User: The target is a DUF2384 domain-containing protein.

Target sequence: MLNLPDSFDRFLTPEECAQIDQTLLPARDRFSIRIAVYSWRYLQEVSQGLGIGIAELQPQQIEDWLRQDSSLQANELADESFMDLFGRLLISSLVPLHKIAQQDSVEIEALTLPQIISWFENQVKATL

Starting minibinder sequence: RRIKDIAEAFYEDYLEFVEELLEEEEDDDDDDELDRLEHYMDRALVKMAQALADFYGEYDDDFDDDIVRFLRRLRERALRQ

Computed backbone of the complex, before any changes:
Amino acid sequence: MLNLPDSFDRFLTPEECAQIDQTLLPARDRFSIRIAVYSWRYLQEVSQGLGIGIAELQPQQIEDWLRQDSSLQANELADESFMDLFGRLLISSLVPLHKIAQQDSVEIEALTLPQIISWFENQVKATL
Amino acid sequence: RRIKDIAEAFYEDYLEFVEELLEEEEDDDDDDELDRLEHYMDRALVKMAQALADFYGEYDDDFDDDIVRFLRRLRERALRQ
């Protein structure tokens, strides 16, 4: 396991990565968890920047924030196709995040990584 | 900014798909190793695209162009490594 750069402290810490890896789920299911976690942390940034709770964010507000964030991007991976993909992931992730938050009677902002992981693990088992 | 870090994280996720497939179907035939690797990388691309479509809760018809274009860049980067 490689050491994570300092920039990952804002999205996923080494501890958070390890918690997802410890699930021992297939790559597909771990990826679903990672998408939800990436989205959850990014939406917290949007929420803090706009002063609007995550549950009150509108899709256009998320898309506008993402477009502003990407305007000076020089990375070949983070291009327009990725921005469109990730914007849709952010909007779609609100559904499971809201469900998890309601299930545990907390705000989306107060979710923990174990709560998110556990929900996805249960979803995987339920579809078998 | 953070967008670059997230895109790089997706690249690492793609590599996990590739490694999982290699572990499942690893053989001792080294003669066609590059051709076999490209085959697994294409399958990983498909599996990752399917996982994204499942996460959307949508069908993978018209909007898959952005998924495919992004994932092909991940594949191309992995081939250069």

Every structure and change in binding discussed here is predicted rather than measured.

What happens when the binder takes Arg2 to Pro, Ala7 to Val, Tyr56 to Leu and Asp66 to Met?

Reply: This mutant is expected to be a stronger binder and becomes the reference. Val7 keeps alanine's contacts with target Leu77, Ala78 and Phe82 and adds Asn75, while Leu56 trades target Ser92 for the nonpolar Leu89. Met66 removes a negative charge beside target Asp84. Together these may outweigh losing Arg2's salt bridge to target Glu45.

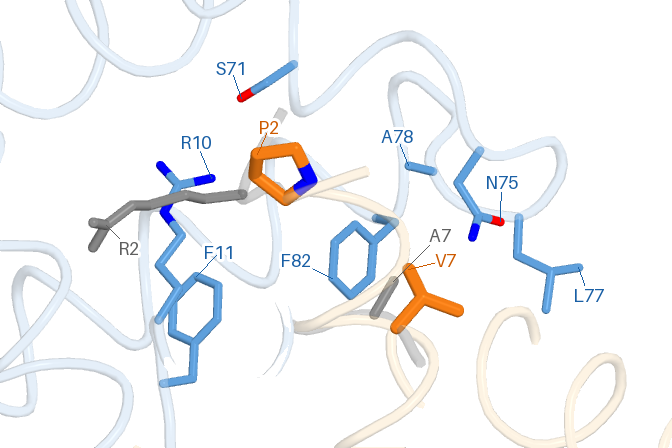
Ala7 to Val and Arg2 to Pro, with old side chains gray, new ones orange, and target residues including Phe11, Leu77 and Phe82 blue. Only one of the repeated predictions is pictured each time, with dashes for its possible hydrogen bonds; some don't hold up in repeat predictions, and the text doesn't count them.

User: From that reference, what about Ala9 to Ile, Phe17 to Val and Phe63 to Thr?

Reply: Predicted affinity is much lower. Ile9 gains target Phe8 and Phe11, but Val17 loses the ring's packing against target Arg28 and Phe31. Thr63 exchanges packing on target Leu85 and Arg88 for a hydrogen bond to that arginine. No single replacement can be blamed.

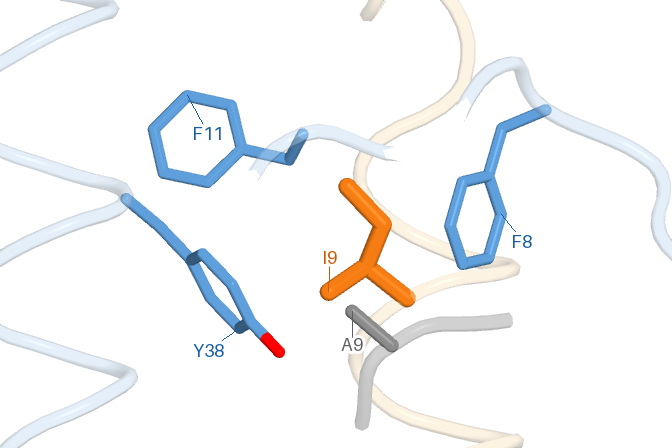
Ala9 to Ile beside target Phe8, Phe11 and Tyr38.

User: And Ala9 to Ile with Glu8 to Gln and Glu12 to Gln?

Reply: These are expected to reduce affinity. Neither glutamine engages the target much. Ile9 adds target Phe11 and Arg34, but binder Ile6 loses target Phe11, and binder Asp13 loses its hydrogen bond to target Tyr38. The larger side chain may displace its neighbours.

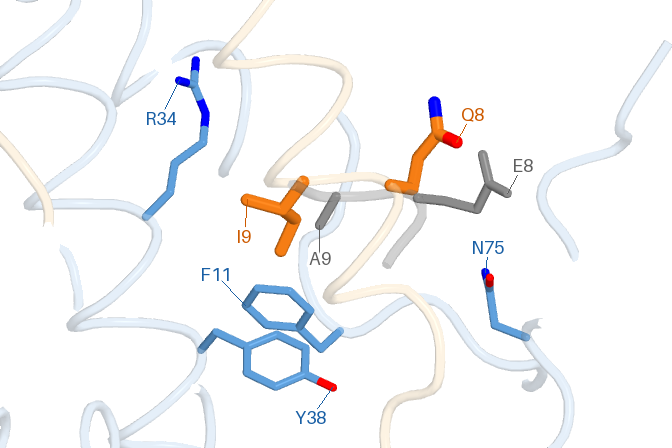
Ala9 to Ile and Glu8 to Gln, with target Phe11, Arg34, Tyr38 and Asn75.

User: How do Ile6 to Val, Leu45 to Glu and Phe70 to Met fare?

Reply: The mutant is expected to be a weaker binder. The shorter Val6 no longer reaches target Tyr38 or Phe82, although Met70 adds target Leu85. Position 45 makes no lasting contact either way, so any effect of its new charge is probably indirect.

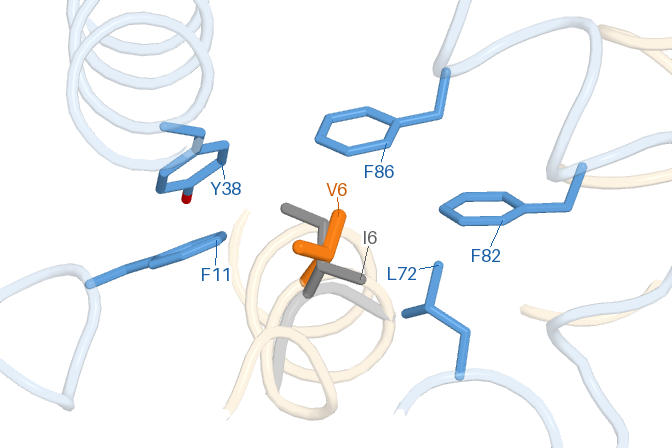
Ile6 to Val among target Phe11, Tyr38, Phe82 and Phe86.

User: What about Pro2 to Ile, Met48 to Leu and Phe63 to Leu?

Reply: They are expected to reduce affinity sharply. Ile2 gains target Phe11, Tyr42 and Glu45, and Leu48 stays on target Phe31, but Leu63 only grazes target Leu85 and Arg88. Binder Phe17 also loses target Arg28 and Phe31, suggesting a poorer fit beyond the replaced residues.

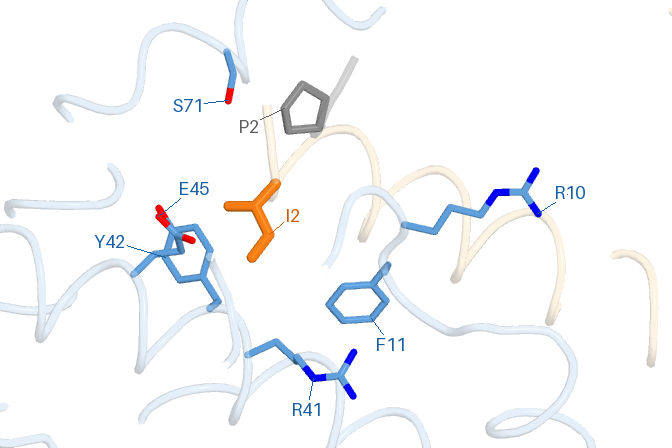
Pro2 to Ile near target Phe11, Tyr42 and Glu45.

User: Suppose the replacements are Pro2 to Arg, Lys4 to Glu, Phe17 to Val and Ala51 to Ser?

Reply: Predicted affinity is essentially unchanged, and the reference stays. The binder shifts, with Arg2 forming a salt bridge to target Glu45 and Glu4 a hydrogen bond to target Asn75. Positions 17 and 51 both leave target Phe31, but Ser51 hydrogen-bonds to target Asp29, Ser32 and the Arg28 backbone. The polar gains may balance the lost packing.

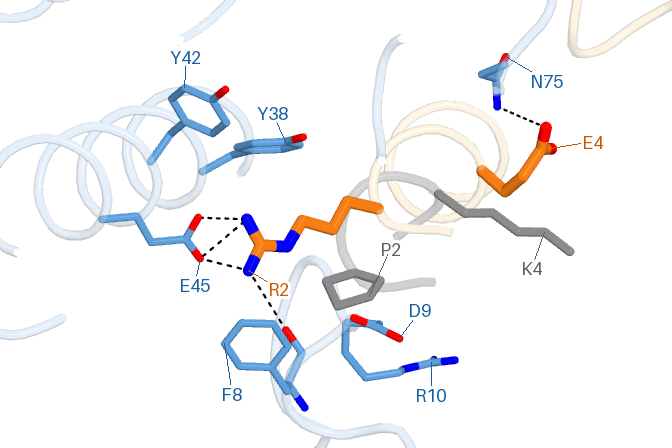
Pro2 to Arg and Lys4 to Glu near target Asp9, Glu45 and Asn75, with the old binder superimposed on the new pose.

User: What follows from Arg1 to Asn, Ile3 to Glu and Ala51 to Gln?

Reply: This is expected to be a far weaker binder. It cannot be placed reliably, so its contacts are unknown. In the reference, Arg1 and Ile3 only brush the target, while Ala51 lies against target Phe31, where a long polar side chain might fit poorly.

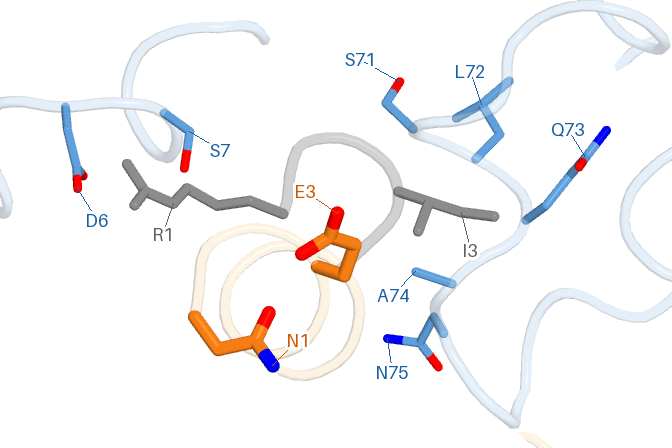
Ile3 to Glu and Arg1 to Asn, overlaid on the reference pose near target Ser7, Ser71 and Leu72.

User: And Ile6 to Glu, Asp13 to Tyr, Ala51 to Trp and Arg73 to Leu?

Reply: Predicted affinity is far lower, and no dependable binding arrangement emerges. Ile6 normally sits among target aromatic rings, where burying a charge is likely costly. The replacements also remove the charges behind two salt bridges, Asp13 to target Arg34 and Arg73 to target Asp79.

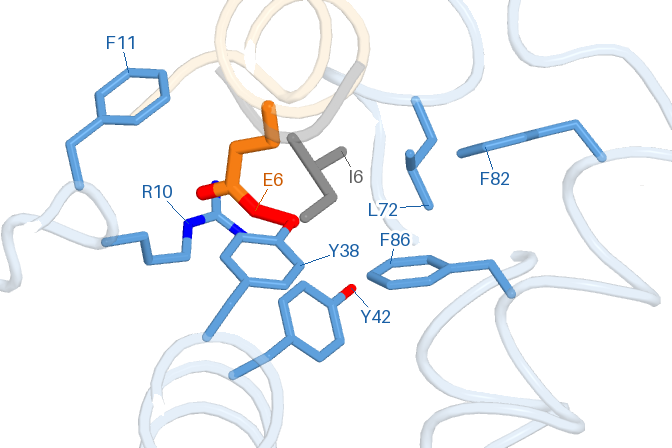
Ile6 to Glu, with target Phe11, Tyr38, Phe82 and Phe86.

User: What do Glu16 to Asn, Glu20 to Val, Phe63 to Trp and Arg77 to Tyr do?

Reply: They are expected to reduce affinity. Asn16 gives up the salt bridge to target Arg30, Val20 cannot keep the hydrogen bond to target Ala27's backbone, and Trp63 hardly reaches target Arg88. Tyr77's new packing on target Glu76 and Leu77 apparently does not compensate.

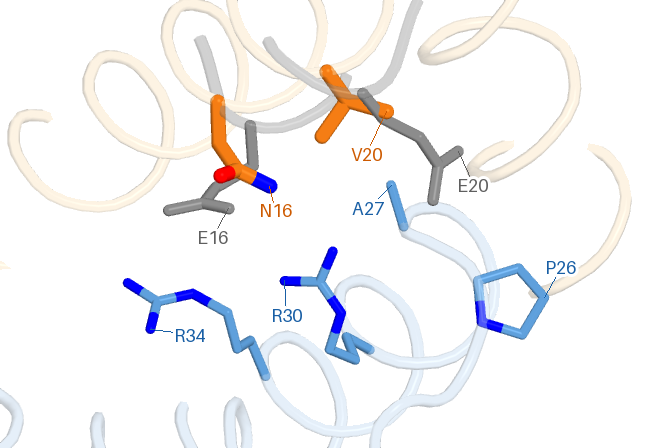
Glu20 to Val and Glu16 to Asn beside target Pro26, Ala27, Arg30 and Arg34.

User: How about Arg1 to His, Val7 to Ala, Phe10 to Asn and Asp13 to Glu?

Reply: A much weaker binder is expected, with an uncertain position on the target. The reference's Phe10 spans target Phe31, Tyr38, Phe82 and Leu89, a hydrophobic surface that small, polar asparagine probably covers poorly. Shortening position 7 and lengthening position 13 may also contribute.

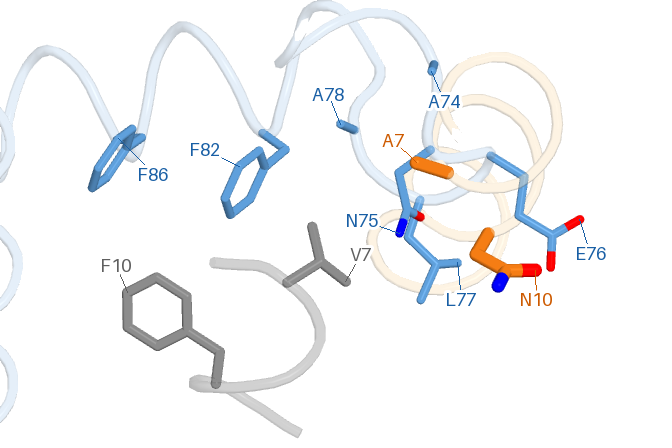
Phe10 to Asn and Val7 to Ala, overlaid on the reference pose near target Leu77, Phe82 and Phe86.

User: What of Lys4 to Gln, Ala51 to Leu, Ile67 to Leu and Arg69 to Gln?

Reply: Predicted affinity is lower. Gln4 gains a hydrogen bond to target Ser71's backbone and Leu51 adds target Arg28, while positions 67 and 69 keep their contacts. However, the binder moves, separating Ile6 from target Phe82 and Phe17 from target Ala27, which may cancel those gains.

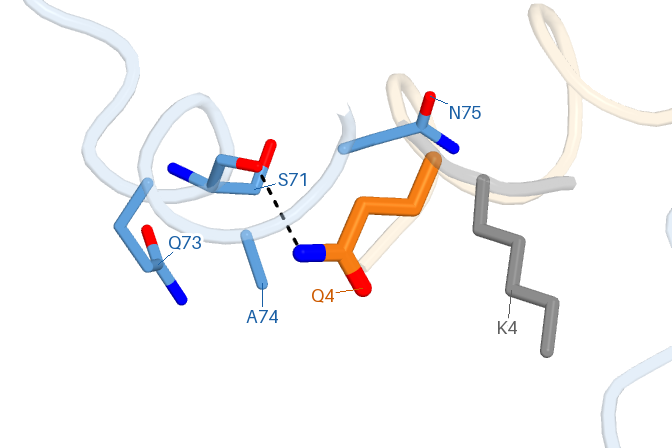
Lys4 to Gln near target Ser71, Gln73 and Asn75.

User: And Ile3 to Phe, Ile6 to Trp, Phe55 to Asn and Phe63 to Asp?

Reply: These are expected to reduce affinity greatly. In a shifted pose, both new rings pack widely and Asp63 pairs with target Arg88. Yet Asn55 abandons target Ile35, Leu89, Ser92 and Ser93 for hydrogen bonds to target Asp29 and Ser32, and binder Phe10 loses target Phe82. The new contacts seem a poor substitute for that packing.

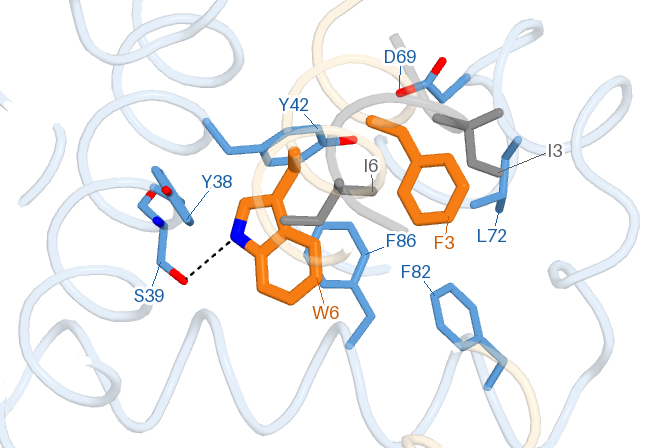
Ile3 to Phe and Ile6 to Trp among target Tyr38, Tyr42, Phe82 and Phe86.

User: What happens with Val7 to Met, Glu8 to Leu, Asp13 to Gln and Asp54 to Gln?

Reply: Predicted affinity is much lower. The binder repositions, Met7 loses target Ala78, and Leu8 finds no lasting partner. Gln13 lacks aspartate's links to target Arg34 and Tyr38, while Gln54 still hydrogen-bonds to target Arg28 but cannot complement its charge. Losing two salt bridges is a plausible cause.

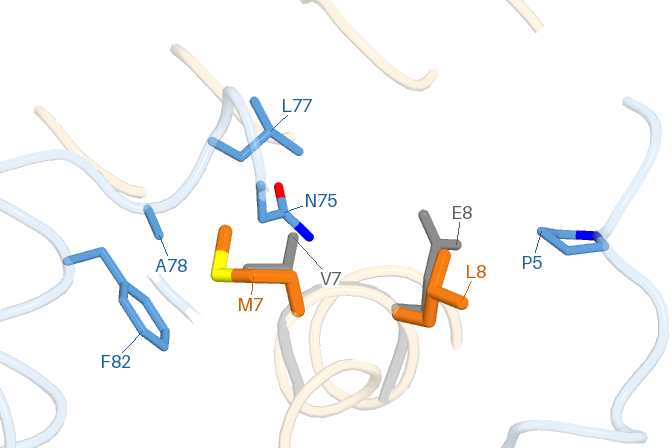
Val7 to Met and Glu8 to Leu beside target Asn75, Leu77, Ala78 and Phe82.

User: How do Glu20 to Gln, Met48 to Ile, Phe55 to Leu and Phe70 to Leu compare?

Reply: The mutant is expected to be a far weaker binder, and its contacts cannot be modelled with confidence. In the reference, Phe55 rests on target Ile35 and Leu89, and Phe70 on target Phe82. Leucine is also hydrophobic but lacks the broad, flat ring, so shape may matter.

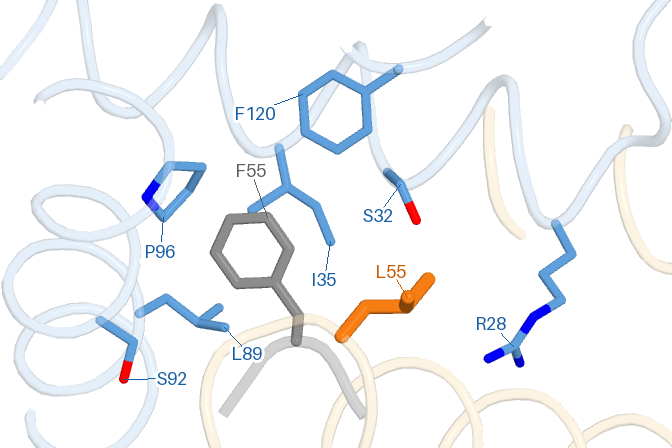
Phe55 to Leu, overlaid on the reference pose near target Ile35, Leu89, Ser92 and Phe120.

User: What about Ile3 to Leu, Phe10 to Leu and Arg77 to Asp?

Reply: They are expected to reduce affinity steeply. Leu10 no longer reaches target Leu89, and binder Ile6 loses target Phe82. Yet Leu3 gains extensive packing, including target Met83 and Phe86, and Asp77 meets target Leu77. The contacts do not readily explain so large a drop.

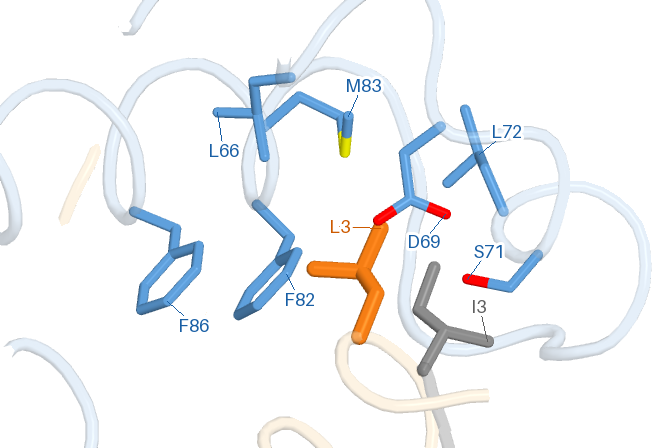
Ile3 to Leu among target Asp69, Leu72, Phe82, Met83 and Phe86.

User: And Ile3 to Asp, Lys4 to Glu, Ile6 to Val and Asp13 to Gly?

Reply: Predicted affinity is far lower, with no trustworthy model of the complex. Glycine has no side chain to take over Asp13's bonds to target Arg34 and Tyr38, and it tends to destabilize helices. Val6 also offers the target's rings less surface.

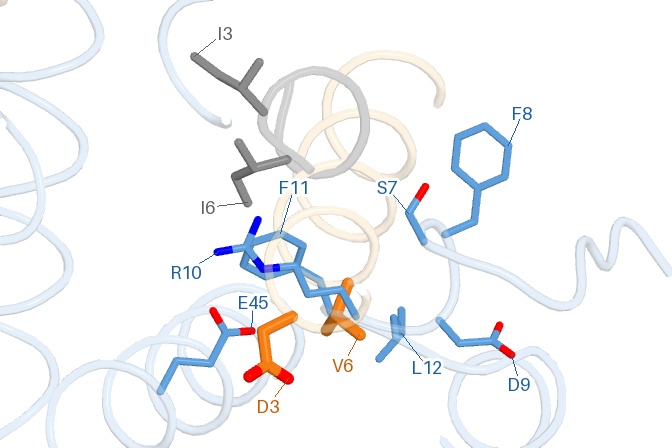
Ile6 to Val and Ile3 to Asp, overlaid on the reference pose near target Arg10, Phe11 and Glu45.

User: What comes of Arg1 to Ser, Asp62 to Glu and Phe63 to Thr?

Reply: These are expected to enhance affinity, and the mutant becomes the reference. Ser1 hydrogen-bonds to target Gln73, whereas arginine only brushes target Ser71. Thr63 trades the ring's packing for a hydrogen bond to target Arg88, which Glu62 just reaches. Binder Pro2 and Ile3 also settle against target Tyr42. Since Thr63 appears in an earlier mutant with much lower predicted affinity, the accompanying replacements evidently matter.

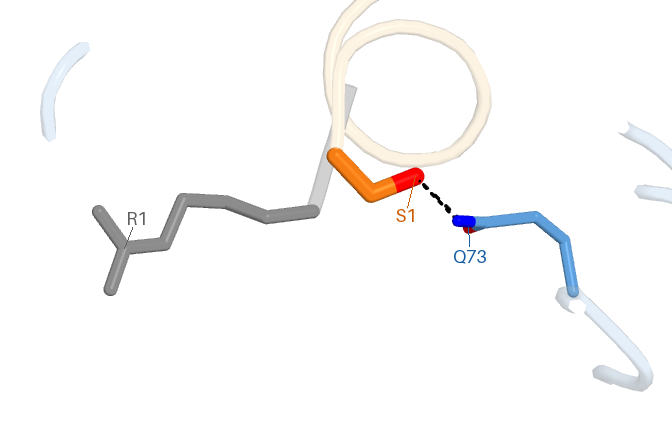
Arg1 to Ser beside target Gln73, with the old binder superimposed on the new pose.

User: From this reference, what about Ile6 to Val, Val7 to Ser and Ala9 to Val?

Reply: A much weaker binder is expected, and its placement is unresolved. The reference's Ile6 touches four target aromatic rings, and Val7 covers target Leu77, Ala78 and Phe82. Shrinking one and making the other polar probably undermines that packing, while Val9 might crowd target Tyr38.

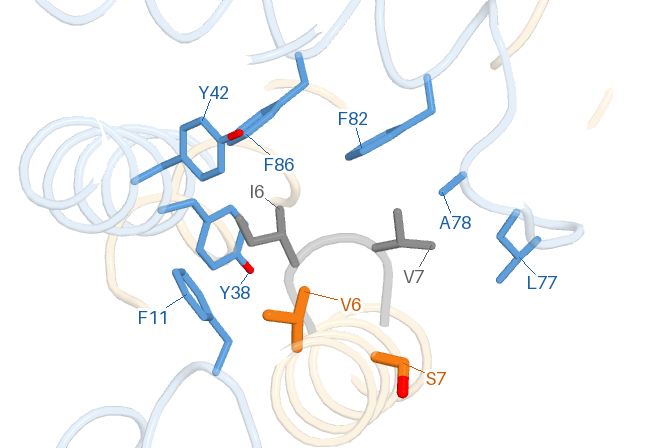
Val7 to Ser and Ile6 to Val, overlaid on the reference pose near target Tyr38, Leu77, Phe82 and Phe86.

User: And Ser1 to Asn, Glu16 to Lys and Met66 to Gln?

Reply: Predicted affinity is lower. Asn1 drops the hydrogen bond to target Gln73. Lys16 pairs with target Asp21 but forfeits salt bridges to target Arg30 and Arg34, placing a positive charge near the latter. Gln66 turns packing on target Asp84 and Arg88 into hydrogen bonds, apparently without making up the difference.

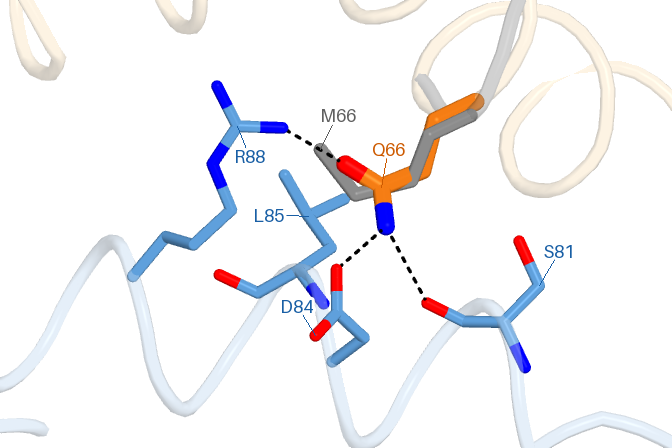
Met66 to Gln beside target Ser81, Asp84, Leu85 and Arg88.

User: Which design comes out best, and what does this target want from a binder?

Reply: The best carries Arg1 to Ser, Arg2 to Pro, Ala7 to Val, Tyr56 to Leu, Asp62 to Glu, Phe63 to Thr and Asp66 to Met. Its predicted affinity is much higher than the starting design's, and its interface is modelled with confidence.

Its sequence is: SPIKDIVEAFYEDYLEFVEELLEEEEDDDDDDELDRLEHYMDRALVKMAQALADFLGEYDDETDDMIVRFLRRLRERALRQ

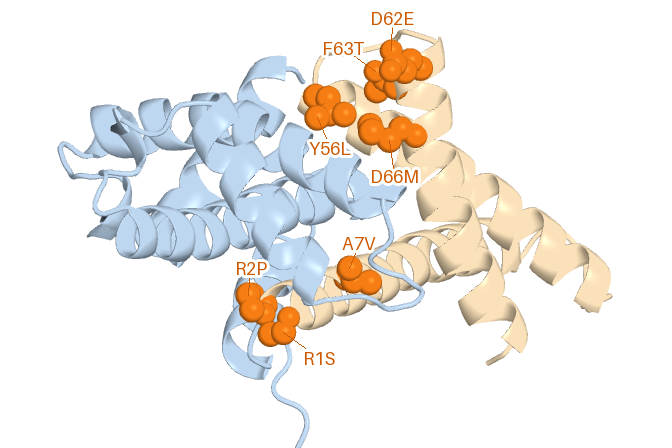
The whole final complex, with the target pale blue, the binder pale orange and side chains that differ from the start as orange spheres.

The predictions favor a closely fitted hydrophobic centre, though every mutant combines replacements, so individual preferences are inferences. On the binder's first helix, Ile6, Val7 and Phe10 cover the surface around target Tyr38, Leu77, Phe82 and Phe86, with a small Ala9 alongside. From the other helices, the rings of Phe55 and Phe70 meet target Ile35, Leu89 and Phe82.

Around that centre, they favor complementary charges: acidic side chains at binder positions 13, 16 and 54 for target Arg34, Arg30 and Arg28, Arg73 for target Asp79, and uncharged Met66 beside target Asp84. Binder Ser1 and Thr63 supply hydrogen bonds at the edges.

They disfavor shrinking the central hydrophobic side chains or making them polar, enlarging position 9, and neutralizing or reversing the acids that face the target's arginines. Extra contacts at one position are of doubtful value when they pull the rest of the binder out of place.